Scientist: How does a binder grip a helical surface where greasy side chains alternate with polar and charged ones? It has to cover the hydrocarbon without stranding groups that would rather face water. That is the problem on the IIA subunit of a lactose/cellobiose PTS transporter from Eubacteriales.

The target sequence: MENLEITAVTLISNAGMAKSAAFEALQCVKSGSKEEAFKKLEEGDAYFSEAHRIHADLIQREAAGEDIKASLLMMHTEDQLNSAEMIRSLVRELIDVLI

The starting nanobody: QVQLVESGGGSVQAGGSLRLSCAASGKTSSINIMGWFRQAPGKEREGVAALSVLEGFAYYADSVKGRFTVSLDNAKNTVYLQMNSLKPEDTALYYCAALRPPTRYLNEPEDVDYWGQGTQVTVSA

Co-folded model of the target and the binder:
């Protein structure tokens, strides 16, 4: 039985935690604490890496012929992964520019 | 450190309903997923339902879909399991579970970071 719901919820939750960590890192930039900002961003990198690993597994399974059915939940995994990647990258640049 | 305290277990006749609660305390901002596992006598502990804390998306085991609903009250850091249309096979010790990020797989007991003490649910025919 295909259990894409488990996969989607896991991916989305990890991506969400990565975004949350990036916003916390941004708060550290606002207070001038560069070291703490990078530490928080690094915590989020681990969360993002797990979300990315899950997504890569889905791509690999589809490429191998598995029918990965589209659904609103599955499409949401794509937008959450992309937004986490974008926010993470932006905050990293902001830390280097603003402190 | 996170502590999980379940409540709401008990005995009910088949077709009845129960609502379990699990209050989380301690460093709850580090919790990614909360959910419920159960263990019937002589069986392996199995995932029942889980919910992503930030997004509110839920997963349900096939055996409980349509009958059980997991929900979260963020203000109280409390996850609930509403169990309707209970069957004798739902009889088990129900455990609250919490997972820290990164979460590898939400349906495996060995991936759970924090467990509650368990609350017994007994469904008589």
């Amino acid at each position: 039985m295909e259990n894409l719901e488990i996969t989607a919820v896991t991916l989305i939750s990890n991506a969400g935690m990565a975004k949350s960590a990036a916003f916390e890192a941004l708060q550290c930039v606002k207070s001038g604490s560069k070291e703490e900002a990078f530490k928080k961003l690094e915590e989020g990198d681990a969360y993002f890496s797990e979300a990315h690993r899950i997504h890569a597994d889905l791509i690999q399974r589809e490429a191998a012929g598995e029918d990965i059915k589209a659904s609103l939940l599955m499409m949401h995994t794509e937008d959450q992964l992309n937004s986490a990647e974008m926010i993470r990258s932006l905050v990293r640049e902001l830390i280097d520019v603003l402190i | 450190q996170v502590q999980l305290v379940e409540s709401g277990g008990g005995s009910v006749q088949a077709g009845g309903s129960l609502r379990l609660s699990c209050a989380a305390s301690g460093k709850t901002s580090s919790i990614n997923i909360m959910g419920w596992f159960r263990q019937a006598p002589g069986k392996e502990r199995e995932g029942v339902a889980a919910l992503s804390v930030l997004e509110g998306f839920a997963y349900y085991a096939d055996s409980v879909k349509g009958r059980f609903t997991v929900s979260l009250d963020n203000a109280k850091n409390t996850v609930y399991l509403q169990m309707n249309s209970l069957k004798p096979e739902d009889t088990a010790l129900y455990y609250c579970a919490a997972l820290r990020p990164p979460t590898r797989y939400l349906n495996e007991p060995e991936d759970v970071d924090y467990w509650g003490q368990g609350t017994q649910v007994t469904v008589s025919a």

Numbering runs sequentially along each chain, not by an antibody scheme.

Colleague: The structures and binding effects here are all computed, so they may be mistaken. Each mutant is compared with the parent sequence, meaning the best design up to that point.

Scientist: Take S to D at position 52 in CDR2, with L to G at position 106 in CDR3. The serine rests on the target's S13, the leucine on its I6 and V9. Can this mutant out-bind the parent?

Colleague: No, it is predicted to fall far short, with no dependable binding geometry. Burying a carboxylate could be costly, as could losing the leucine's bulk, but the two effects can't be separated.

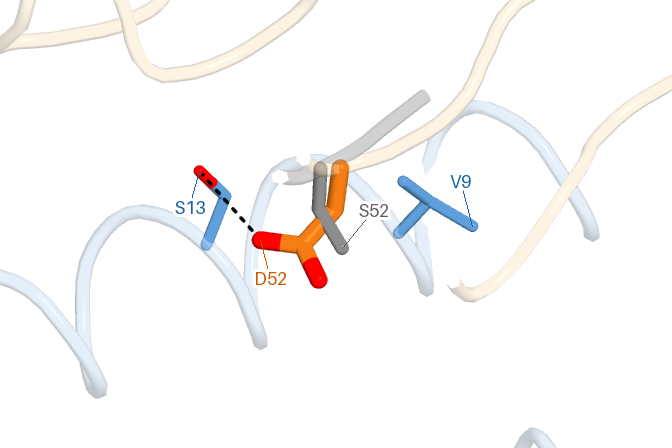
S to D at position 52 near the target's V9 and S13, with the old side chain gray, the new one orange and target residues blue. Here and below, any dashes link polar atoms that lie close in one sampled model; the text follows the consensus of the predictions, so the two can differ.

Scientist: Now S to G at position 52, with L to V at position 54, where the leucine covers the target's G16 and M17. Would that be a step backward?

Colleague: Yes, predicted binding worsens greatly, and the placement becomes uncertain. Both side chains shrink, which may leave gaps against the helix, though either mutation could be responsible.

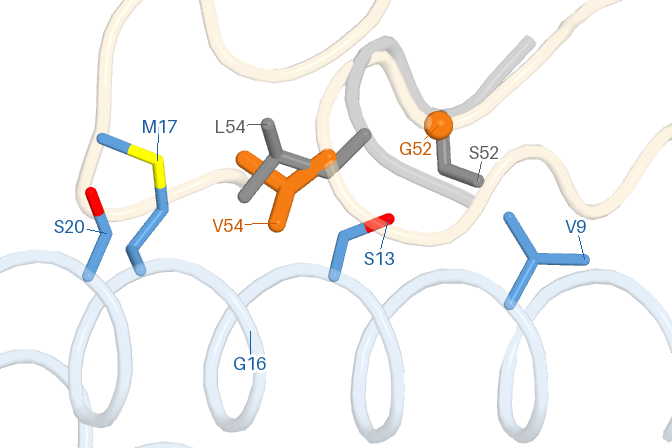
L to V at position 54 and S to G at position 52, with the target's V9, S13, G16, M17 and S20.

Scientist: Consider A to P at position 58 in CDR2, with N to D at position 107 in CDR3. The alanine grazes the target's V9 and the asparagine lies against its I6. Would this mutant be preferred?

Colleague: Yes, it is predicted to bind better, and it becomes the parent sequence. Both positions keep their contacts, so those don't explain the gain. Proline might stiffen the backbone, or the added charge might help, but neither earns the credit alone.

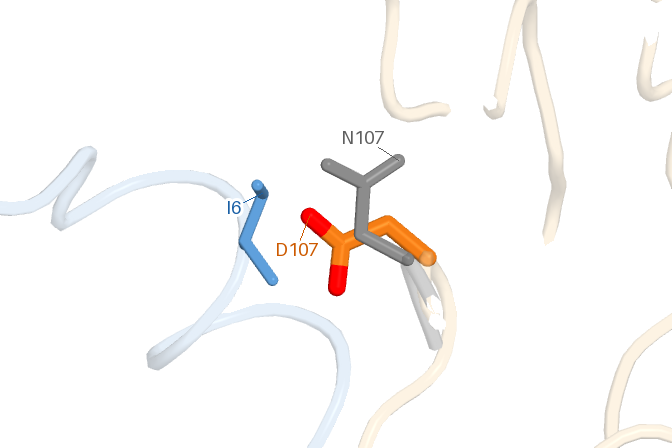
N to D at position 107 beside the target's I6.

Scientist: In CDR3, R100 has no lasting target contact, while T103 sits on the target's T10 and hydrogen-bonds through its backbone to N14. Does R to S at position 100, with T to I at position 103, weaken the interaction?

Colleague: Yes, the predicted interaction weakens severely, and no reliable complex emerges. Isoleucine puts extra hydrocarbon in place of a hydroxyl in a polar spot. The arginine might also support the loop, so the cause stays open.

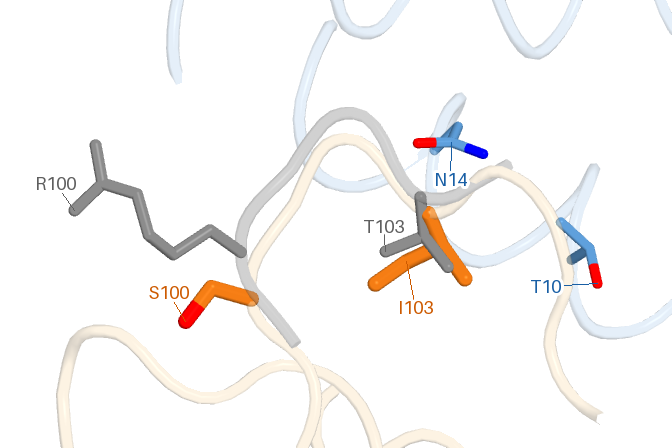
T to I at position 103 and R to S at position 100, with the target's T10 and N14.

Scientist: The binder's Y59, in CDR2, now leans on the target's E5 and I6. Can Y to N at position 59 out-bind the parent?

Colleague: No, it falls well short in the prediction, without a convincing fit. Asparagine probably can't replace the broad ring that shields the target's isoleucine from water.

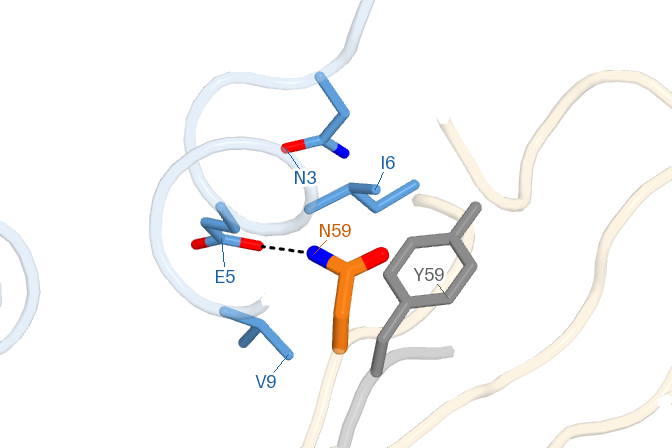
Y to N at position 59 among the target's N3, E5, I6 and V9.

Scientist: The binder's P101 nestles against the target's M17 and Y47. Would P to V at position 101 be a step backward?

Colleague: Yes, a large one in computed binding, and the orientation is left in doubt. Valine is similarly sized and nonpolar, which suggests that proline's ring shape or backbone constraint is what matters.

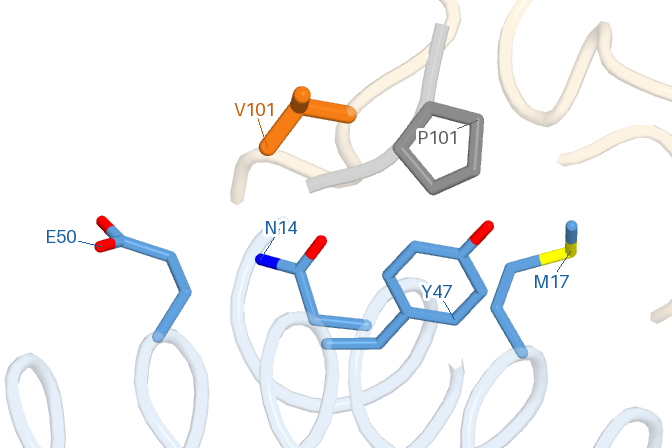
P to V at position 101, laid onto the earlier design's pose, with the target's N14, M17, Y47 and E50.

Scientist: What about D to Q at position 107, where the aspartate touches the target's I6? Would that mutant be preferred?

Colleague: No, the parent is expected to bind better. Glutamine still touches I6, and the binder's R104 gains a salt bridge to the target's E50, but the binder's L106 loses the target's V9. The longer, neutral side chain may shift the loop, and a new salt bridge is no guarantee of a net gain.

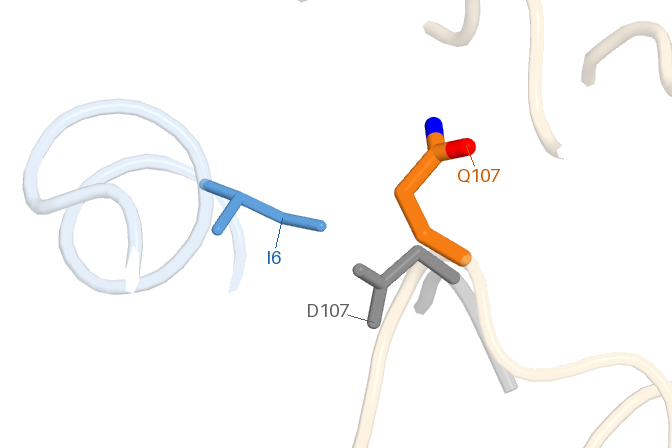
D to Q at position 107 next to the target's I6.

Scientist: Take F to V at position 57 in CDR2, with R to L at position 104 in CDR3. The phenylalanine meets the target's I12 and L73, and the arginine lies along its E50. Does the pair weaken the interaction?

Colleague: Yes, drastically in the prediction, leaving no trustworthy arrangement. Valine may be too short for that hydrophobic patch, and leucine offers a glutamate no complementary charge. Either could account for it.

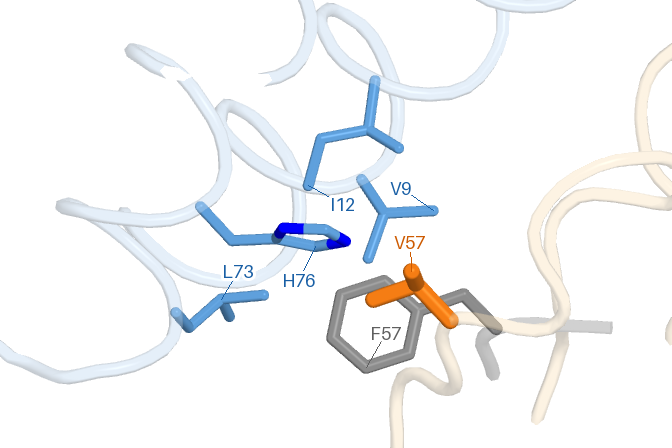
F to V at position 57 with the target's V9, I12, L73 and H76.

Scientist: The binder's P102 presses on the target's Y47 and E50. Can P to A at position 102 out-bind the parent?

Colleague: No, its predicted binding is far poorer, with no settled position on the target. Proline rings often sit well against aromatics, and alanine probably gives up that fit along with some loop rigidity.

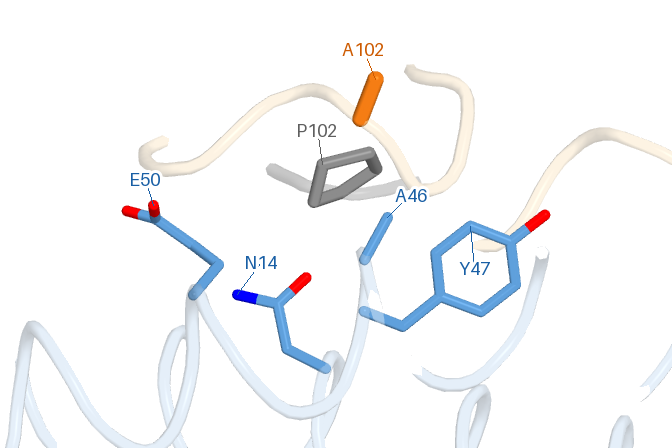
P to A at position 102, laid onto the earlier design's pose, with the target's N14, A46, Y47 and E50.

Scientist: Would L to Y at position 54, over the target's G16 and M17, be a step backward?

Colleague: Yes, modelled binding worsens sharply, and the complex is poorly defined. A glycine leaves a shallow hollow on a helix, which may accept leucine more readily than a long, rigid ring.

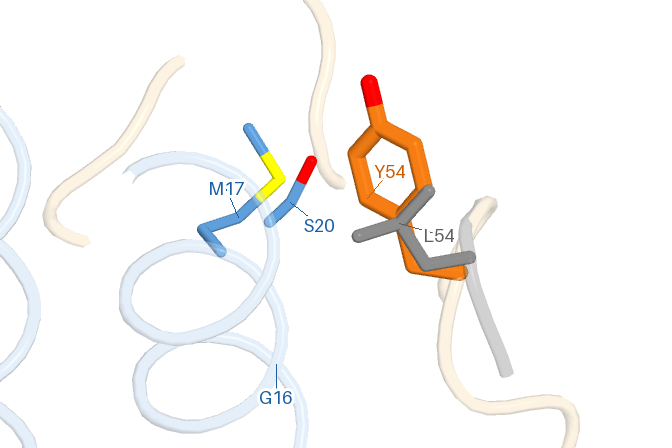
L to Y at position 54, laid onto the earlier design's pose, with the target's G16, M17 and S20.

Scientist: Consider T to Q at position 103, by the target's T10 and N14. Would this mutant be preferred?

Colleague: No, the parent is predicted to bind much better, and the mutant finds no clear fit. Glutamine is polar too, so polarity alone seems insufficient. Threonine's compactness may let the backbone approach the target's N14.

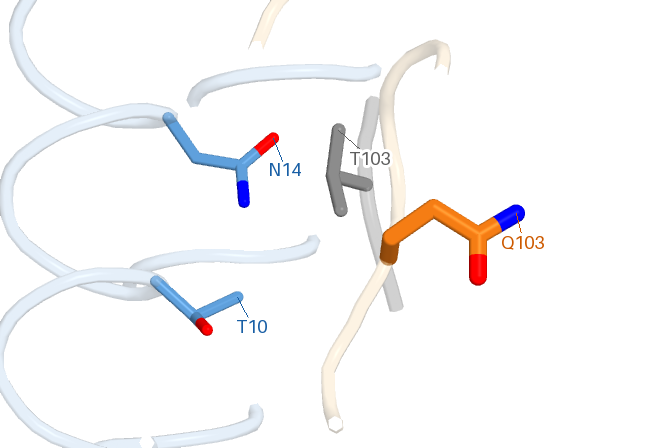
T to Q at position 103 near the target's T10 and N14.

Scientist: Does F to L at position 57, where the ring contacts the target's I12 and L73, weaken the interaction?

Colleague: No, the predicted interaction tightens, and this becomes the parent sequence. Leucine keeps the target's I12 and picks up V9, while the L73 contact fades in this model. A flexible, branched side chain plausibly fits this aliphatic patch better than a flat ring.

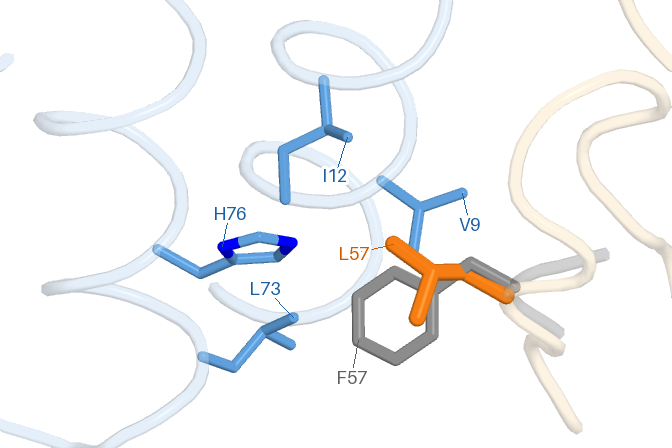
F to L at position 57 among the target's V9, I12, L73 and H76.

Scientist: Can P to F at position 102, against the target's Y47 and E50, out-bind the parent?

Colleague: No, it is expected to fall far short, and its placement is unreliable. With both a smaller and a larger replacement faring badly, proline's particular geometry looks more important than the amount of nonpolar surface.

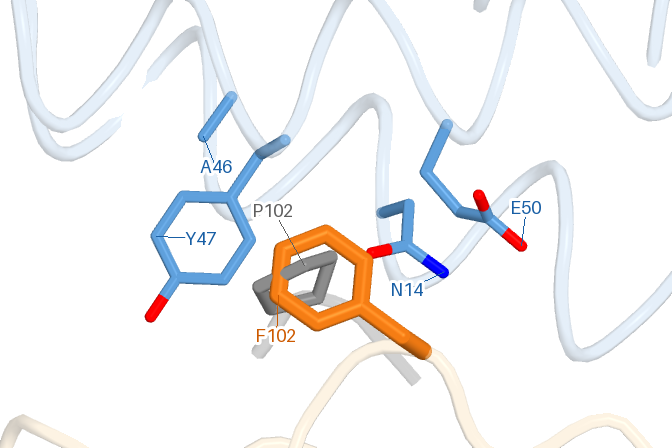
P to F at position 102 with the target's N14, A46, Y47 and E50.

Scientist: The binder's E108, in CDR3, makes no persistent target contact. Would E to R at position 108 be a step backward?

Colleague: No, in predicted binding it is more like standing still, so the parent stays. Arginine doesn't engage the target either, which is presumably why reversing the charge matters so little.

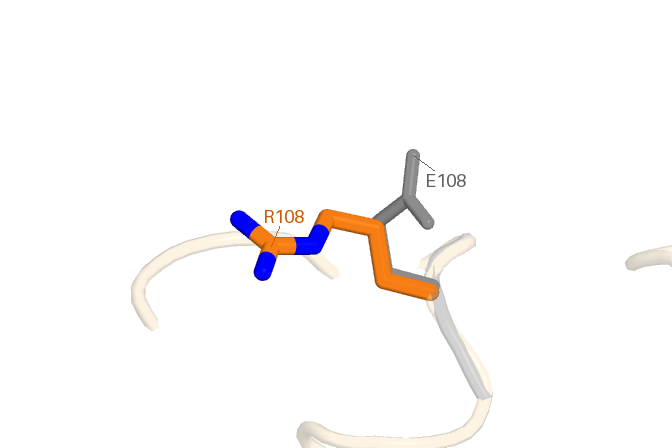
E to R at position 108, with no target residue close enough to be drawn.

Scientist: The binder's L106 currently covers the target's I6, V9 and T10. Would L to P at position 106 be preferred?

Colleague: Yes, it is computed to bind better and takes over as the parent sequence. Proline keeps the target's I6 and T10, while the binder's Y59 picks up V9. The binder's I33 also gains contact with the target's S13, and its R104 with the target's E50. Proline may brace CDR3 and let the surrounding residues settle closer.

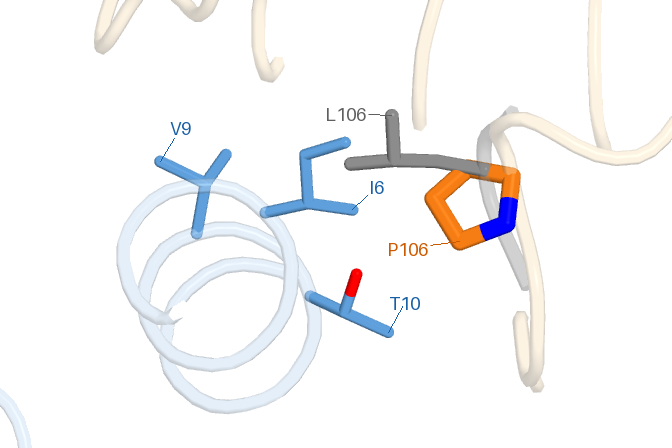
L to P at position 106 beside the target's I6, V9 and T10.

Scientist: Does L to T at position 54, again over the target's G16 and M17, weaken the interaction?

Colleague: Yes, the predicted interaction weakens. Threonine only brushes the target's S13, G16, M17 and S20. It seems too short and polar to fill the hollow, whereas tyrosine seems too large.

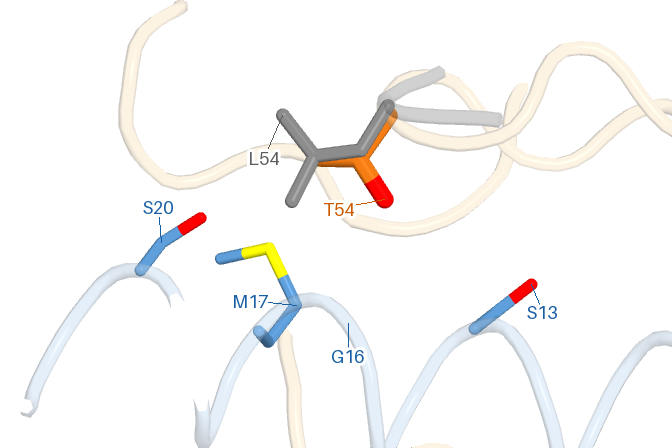
L to T at position 54 with the target's S13, G16, M17 and S20.

Scientist: Can T to H at position 103 out-bind the parent? The threonine still touches the target's T10, with its backbone bonded to N14.

Colleague: No, it falls far short in the prediction. Histidine keeps those contacts, presses on the target's N14 and hydrogen-bonds to its S13. The binder's P102 and Y105 also reach the target's A46 and T10, respectively. However, the binder's N32 moves its hydrogen bond from the side chain of the target's S13 to the backbone, and the binder's I33 and Y59 lose the target's S13 and V9. The bulky ring probably makes its contacts by displacing better ones.

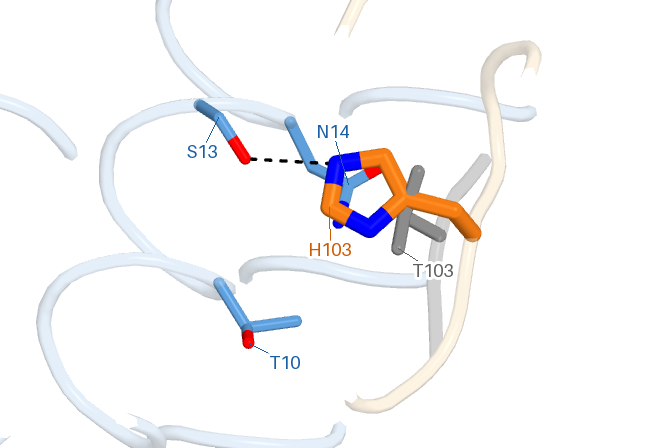
T to H at position 103 among the target's T10, S13 and N14.

Scientist: Take L to R at position 57, with D to E at position 107. In this parent the leucine touches the target's V9, I12 and L73, and the aspartate its I6. Would that be a step backward?

Colleague: Yes, predicted binding worsens greatly, with no credible docking arrangement. A charge in that hydrophobic patch is a likely cost, but the longer acid could contribute too.

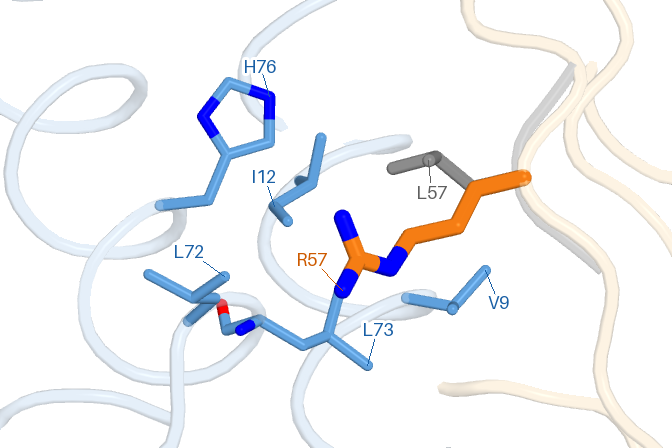
L to R at position 57, laid onto the earlier design's pose, with the target's V9, I12, L72, L73 and H76.

Scientist: Which design comes out best overall?

Colleague: The one carrying F to L at position 57, A to P at position 58, L to P at position 106 and N to D at position 107. It is predicted to bind far better than the start, with a confidently modelled interface.

Its sequence: QVQLVESGGGSVQAGGSLRLSCAASGKTSSINIMGWFRQAPGKEREGVAALSVLEGLPYYADSVKGRFTVSLDNAKNTVYLQMNSLKPEDTALYYCAALRPPTRYPDEPEDVDYWGQGTQVTVSA

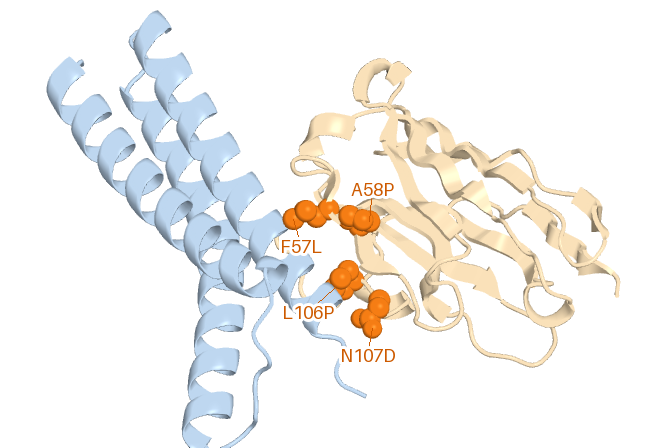
The final complex, with the target pale blue, the binder pale orange and side chains that differ from the start as orange spheres.

Scientist: So what does this target want from a binder?

Colleague: The predictions favor close-fitting nonpolar groups along its helices. On the binder, that means leucine at 54 over the target's G16 and M17, leucine at 57 against V9, I12 and L73, and tyrosine at 59 over I6 and V9. In CDR3 they favor prolines at 101 and 102 around the target's Y47, proline at 106 on I6 and T10, and a compact threonine at 103, its backbone bonded to the target's N14. Aspartate is preferred to glutamine at 107, though its benefit over the start can't be separated from that of proline at 58.

The modelled interface also holds a hydrogen bond from the binder's N32 to the target's S13 and a salt bridge from the framework's K65 to the target's E5, neither probed by mutation. The predictions argue against enlarging 103, resizing 54, replacing the ring at 59 with a small polar group, or disturbing the prolines at 101 and 102. Charge near the hydrophobic patch is suspect, on weaker evidence, and extra polar contacts appear to be a poor trade when they unsettle the surrounding fit.